Editing a minibinder against a fibronectin/fibrinogen-binding protein from Bacilli

Target sequence: MISQGYVKKQKSKKQKKEKPSKPEAFLSSEGDTILVGRNNLQNDQLTLKTAKKTDYWLHAKDIPGSHVIIKNPDPSEKTLFEAALLAAYYSKFRLSAQVPVDYVQVKHVHKPNGAKPGYVIYENQKTLYVTPDEEAIQQLKQT

Starting binder: SELKDGFQPYPAGVVEARSYAELQRRAERVARRRLRRQFGRPPLEPGIEVLSPRRLIVDFFFEHRGKHYAIVFRLVRDGHRFDYEAALYRVVN

Predicted starting complex, target first:
Amino acid sequence: MISQGYVKKQKSKKQKKEKPSKPEAFLSSEGDTILVGRNNLQNDQLTLKTAKKTDYWLHAKDIPGSHVIIKNPDPSEKTLFEAALLAAYYSKFRLSAQVPVDYVQVKHVHKPNGAKPGYVIYENQKTLYVTPDEEAIQQLKQT
Amino acid sequence: SELKDGFQPYPAGVVEARSYAELQRRAERVARRRLRRQFGRPPLEPGIEVLSPRRLIVDFFFEHRGKHYAIVFRLVRDGHRFDYEAALYRVVN
């Protein structure tokens, strides 16, 4: 199952509007905050409003998946790898090996003006290949 | 129909327009010509963003065979003349 956070909450009959929940927060092994959007509304807010232009953005290449933000303008290779594990894990390729994950500074990520929330284009990316590892991801959830 | 690395440049050009609404309509005609061979005539969702008095973005978002795309015009205005660069992007969510 790779549809984490992309399954729309089923609405009960006569359900009231729900506020977007907060993105999930992780801590890299080097102490950097990594934020993960869990649905299109969270992805949109995280990438376009919350993140600074100098933060880093990660997303699994060419498939639906979470937007991942590193709150550090100059993340180490290790922090990039850990964020890429999260991007691959929270994507349609969660169970695949060698998932390609693109990364770039947020300043290079844009929402086309006709697009729905959470839909973006980007340029100047580099690509990491990672195999999602649930045990490694559990280490990132520690307080 | 797959874009190399999610990106395909289109020829640059010039359009003339006296309003943003006219600019968008003229850019849509260009977009239709560029998209026809590869995508046919999908419904386009238009957008426009004014970055400065001289710089604008006009874009058209669409779906084709379960994938999302945007053709993006980056325009530089000189009076009623707009020089543009255009490209097609694969859109991710």

All structures and outcomes here were computed rather than measured, so read each binding effect as a prediction.

1. The E45→S variant gave no real gain or loss in predicted binding, so the starting design remained the incumbent. The binder's glutamate had only grazed target G114, while serine hydrogen-bonded to that residue's backbone. Binder E2 also ended up near the like-charged target D62, which may have offset any benefit.

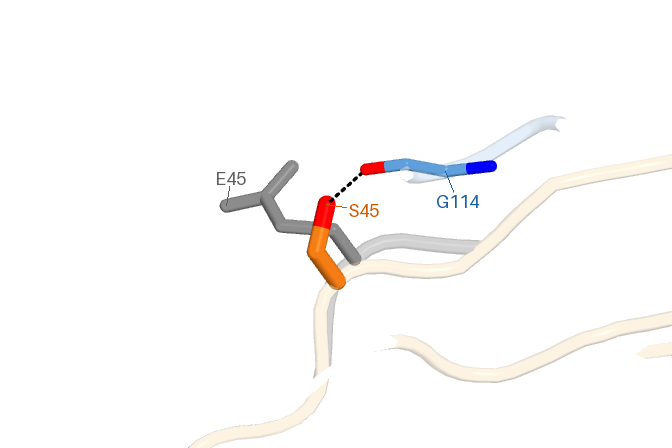
E45→S beside target G114, with the old side chain gray, the new one orange and the target blue. The close-ups each come from a single predicted structure, whose polar contacts are dashed; the text counts only contacts that most of the models share.

2. The predicted effect of A70→T on binding was unfavorable, and it was dropped. Alanine, on binder strand 5, had rested against target P112, and threonine reached I121 as well. Although binder V91 and V92 gained packing, D59 and F61 lost contacts with the target's P112–G114 loop segment. I suspect the branched side chain disturbed its neighbors' fit.

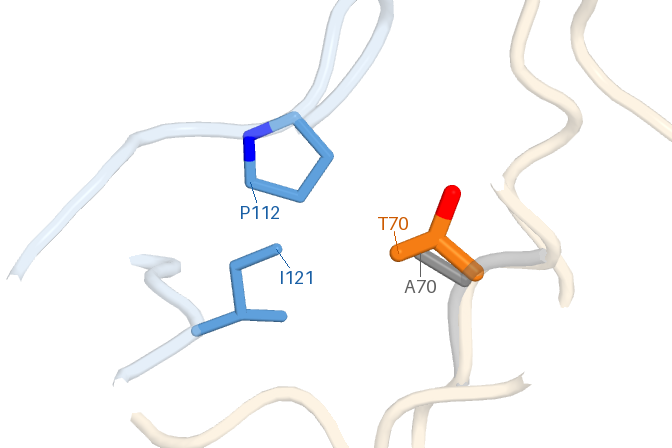
A70→T with target P112 and I121.

3. Introduced into the incumbent, R74→L + V91→T produced a large loss in predicted binding and was discarded. No reliable complex emerged. Binder R74 had formed a salt bridge with target E123, and V91 had nestled against target Y119, V120 and I121. Removing the charge or putting a hydroxyl into that greasy patch could each hurt, but the pair doesn't tell us which did.

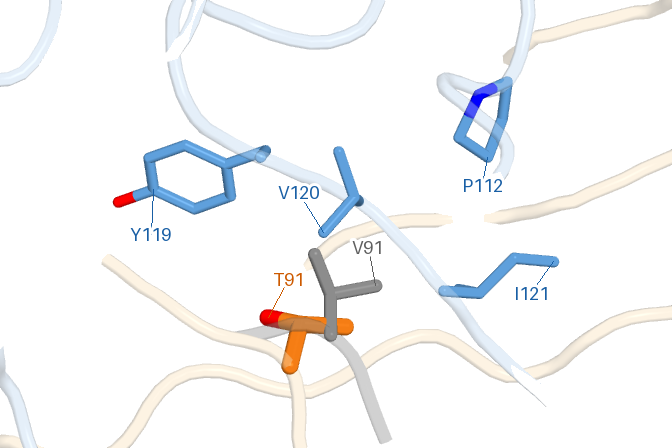
V91→T with target P112, Y119, V120 and I121.

4. If I had to sum up the prediction for F61→H + Y89→L, it'd be much worse, and the incumbent stayed. Binder F61 had lain against target G114, A115, K116 and Y119, while Y89 had packed against I121 and E123 and hydrogen-bonded to the latter. The variant had no trustworthy placement. Histidine's polarity or the missing tyrosine ring and hydroxyl could be responsible.

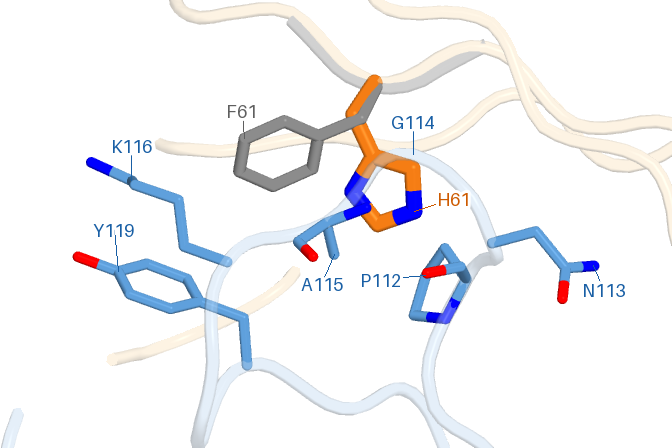
F61→H, laid onto the earlier design's pose, with target P112–K116 and Y119.

5. Binding-wise, the N93→L variant was predicted to be impaired and wasn't kept. At the binder's C-terminus, leucine preserved the backbone hydrogen bonds to target H59 and G65 and touched N40, G118 and Y119. However, asparagine's hydrogen bond to Y119 disappeared, as did binder R90's to the target D62 backbone. The extra packing apparently didn't repay those polar losses.

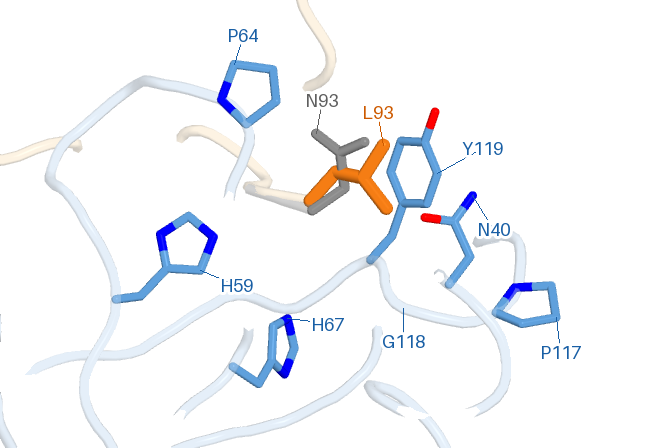
N93→L with target residues including N40, H59, G118 and Y119.

6. The I48→M + N93→Q variant came out about even in predicted binding, leaving the incumbent in place. Methionine, like isoleucine, merely brushed target N113. Glutamine retained the backbone bonds and the hydrogen bond to target Y119, and added contact with P64. That fits a preference for an amide at binder position 93, though glutamine wasn't tested alone.

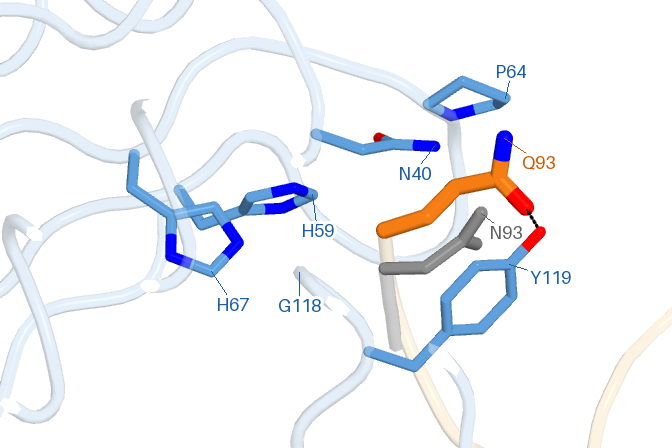
N93→Q with target residues including H59, P64 and Y119.

7. For I48→Y, the computed effect on binding was unfavorable, so isoleucine stayed. Either side chain on binder strand 3 made only glancing contact with target N113. The contacts don't explain this loss.

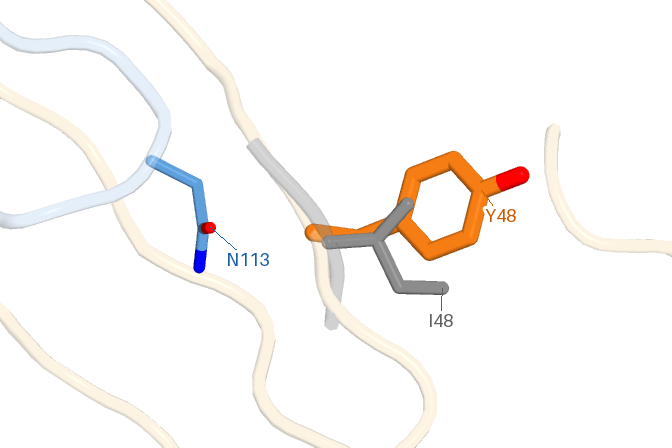
I48→Y beside target N113.

8. Placed in the incumbent, D59→N produced a loss in predicted binding and was set aside. Aspartate, on binder strand 4, had hydrogen-bonded to target N113 and to the backbone at N113 and G114. Asparagine kept the packing against P112 and N113 but, of those bonds, only the one to the N113 backbone. Binder F61 also lost touch with target G114 and Y119, suggesting a looser hold on the loop in this background.

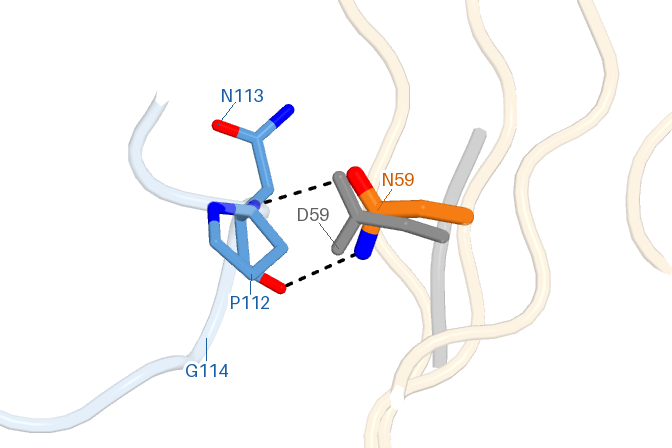
D59→N with target P112, N113 and G114.

9. My short verdict on the G47→K prediction would be far worse, and glycine stayed. Glycine, on binder strand 3, had scarcely met target N113 and G114. Lysine pressed against N113, while binder D59 lost packing and a hydrogen bond there, along with its bond to the G114 backbone. The loop probably needed the room that glycine left.

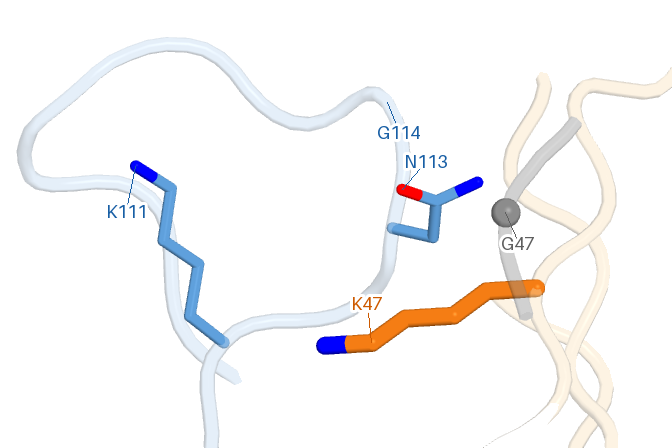
G47→K with target K111, N113 and G114.

10. In modeled binding, D5→E + V91→D was severely impaired and was rejected. No convincing bound arrangement was found. Binder D5 had formed a salt bridge with target K61, and glutamate at least preserved its charge. Aspartate at 91 put a charge where valine had met target Y119, V120 and I121. That is my main suspect, since burying a carboxylate is costly, but neither edit was isolated.

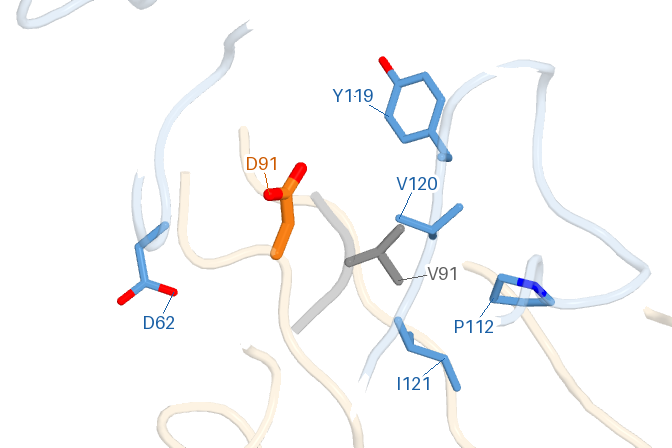
V91→D, laid onto the earlier design's pose, with target D62, P112 and Y119–I121.

11. The E45→R + F61→L variant was a keeper, predicted to bind better, and became the incumbent. Arginine only skimmed target G114, as glutamate had. Leucine sat against target P112 and A115, giving up phenylalanine's reach to G114, K116 and Y119. Binder D59 also lost its P112 packing and G114 backbone bond. A smaller hydrophobe may have suited the loop, or the charge reversal may have helped, but the contacts don't settle it.

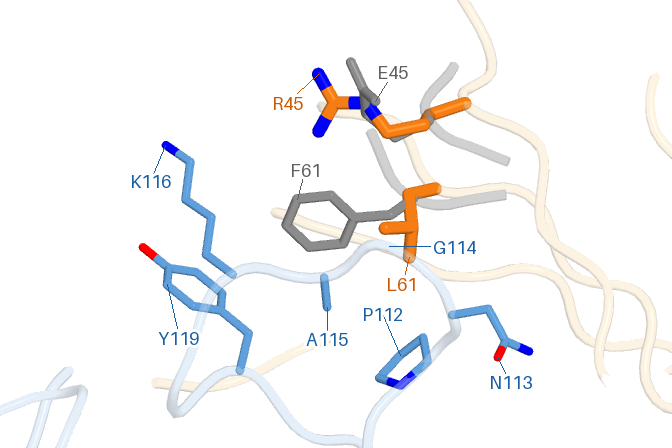
E45→R + F61→L with target P112–K116 and Y119.

12. R90→E had an unfavorable effect on predicted binding and wasn't carried forward. Arginine, on binder strand 6, had made both a salt bridge to target D62 and a hydrogen bond to its backbone. Glutamate instead placed a negative charge beside that aspartate, likely turning attraction into repulsion.

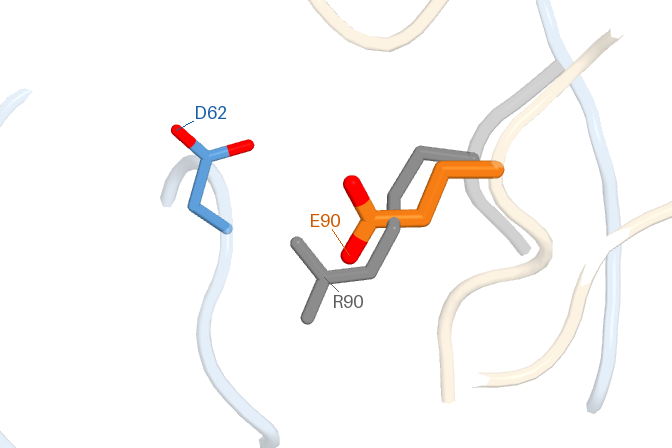
R90→E beside target D62.

13. Introduced into the incumbent, D5→N produced essentially no change in predicted binding, so aspartate stayed. The salt bridge from this binder loop to target K61 became a hydrogen bond, and the backbone bond to target Q125 survived. A neutral polar partner seemed to serve about as well as a charged one.

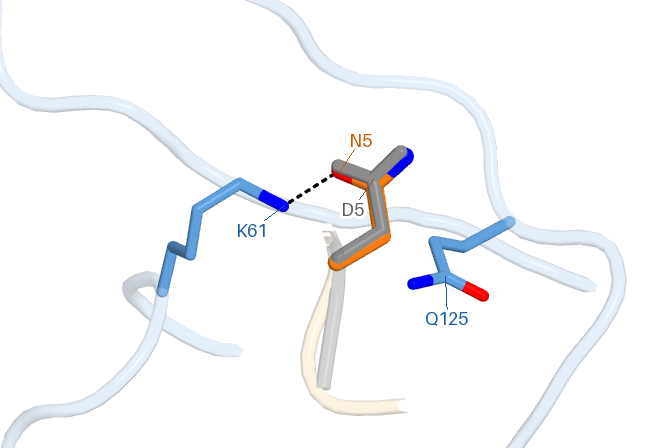
D5→N with target K61 and Q125.

14. In a word, the prediction for F7→R was better, and it joined the incumbent. Phenylalanine, on binder strand 1, had hardly reached target E123, whereas arginine formed a salt bridge with it. A long cationic side chain plausibly suited that carboxylate better than a nonpolar ring.

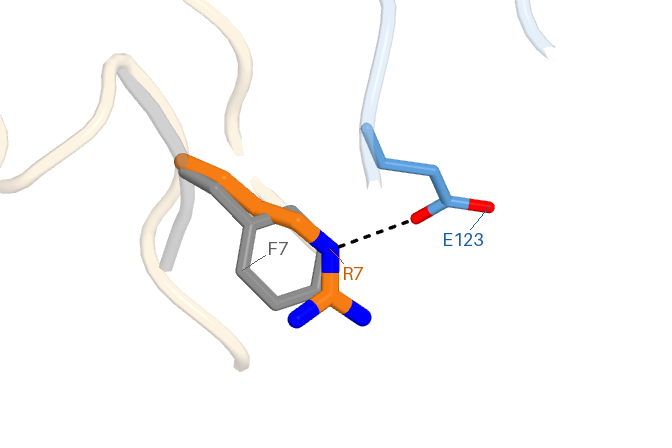
F7→R beside target E123.

15. Binding-wise, R7→A was computed to be impaired, so arginine was retained. Alanine lost the salt bridge to target E123. Binder D5's backbone bond to target Q125 and binder V91's packing against V120 went too. This suggested that arginine had contributed something of its own, beyond removing phenylalanine's bulk.

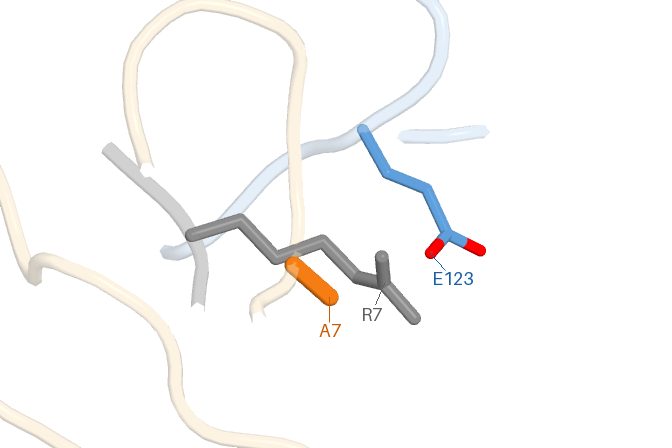
R7→A beside target E123.

16. The D59→N variant, now made alongside binder R7, R45 and L61, was predicted to bind better and became the incumbent. Asparagine kept the hydrogen bond to the target N113 backbone and traded the other N113 contacts for packing against P112. Binder V92 lost contact with target W57. The same edit had hurt in variant 8, when aspartate still bonded to G114 and its neighbor was F61. With that bond already gone, the swap may have cost less, though which earlier edit enabled the gain wasn't established.

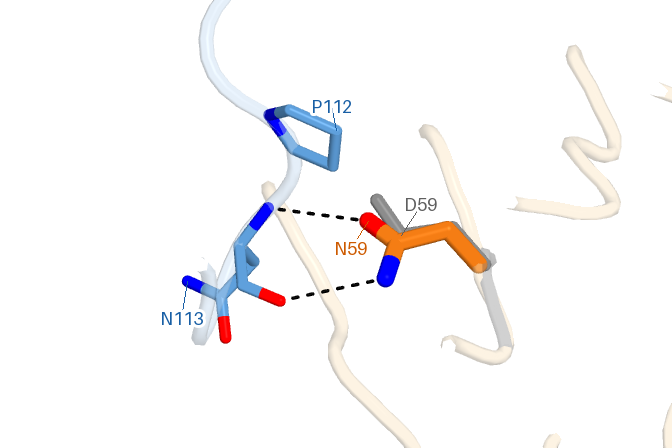
D59→N with target P112 and N113.

17. The modeled effect of N59→D + L61→M on binding was unfavorable, and the incumbent held. Aspartate retained the P112 packing and N113 backbone bond on the target and added packing against N113. Methionine touched target P112 and A115 but lacked the G114 contact that leucine had by then acquired. Undoing the previous gain could account for the loss, so methionine's share was unclear.

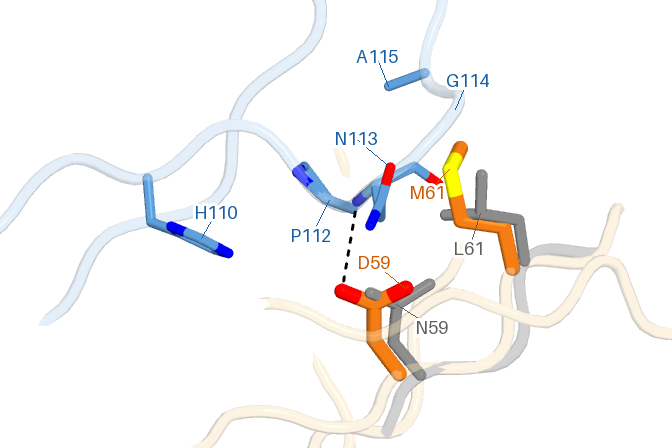
N59→D + L61→M with target H110 and P112–A115.

The best design overall was variant 16, carrying F7→R + E45→R + D59→N + F61→L. It was predicted to bind far better than the start, with a confidently modeled interface.

Final binder: SELKDGRQPYPAGVVEARSYAELQRRAERVARRRLRRQFGRPPLRPGIEVLSPRRLIVNFLFEHRGKHYAIVFRLVRDGHRFDYEAALYRVVN

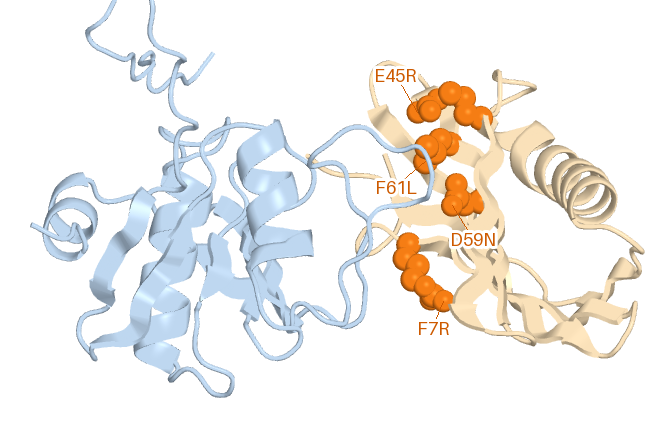
The final complex, with the target pale blue, the binder pale orange and the side chains that differ from the start as orange spheres.

So what did this target want? The predictions favored positive binder side chains facing its acids, with R7 at target E123 and R90 at target D62. Binder position 5 accepted aspartate or asparagine opposite target K61. Along the target's P112–A115 loop, they favored small residues at binder positions 47 and 70, plus the combination of N59, hydrophobic L61 and R45, which in the final model hydrogen-bonded to the target G114 backbone. Asparagine at 59 helped only in the later background, so it is best judged together with its neighbors.

At the binder's C-terminal end, the favored design kept aromatic Y89 against target I121 and E123, nonpolar V91 against Y119–I121, and V92 against H59 and Y122 with a backbone bond to V120. An amide at binder position 93 supplied a hydrogen bond to target Y119. The predictions argued against lysine at binder position 47, tyrosine at 48, threonine at 70, glutamate at 90 and leucine at 93. I'd also avoid polar replacements for V91, as well as R74→L, F61→H and Y89→L, though that evidence came only from paired edits.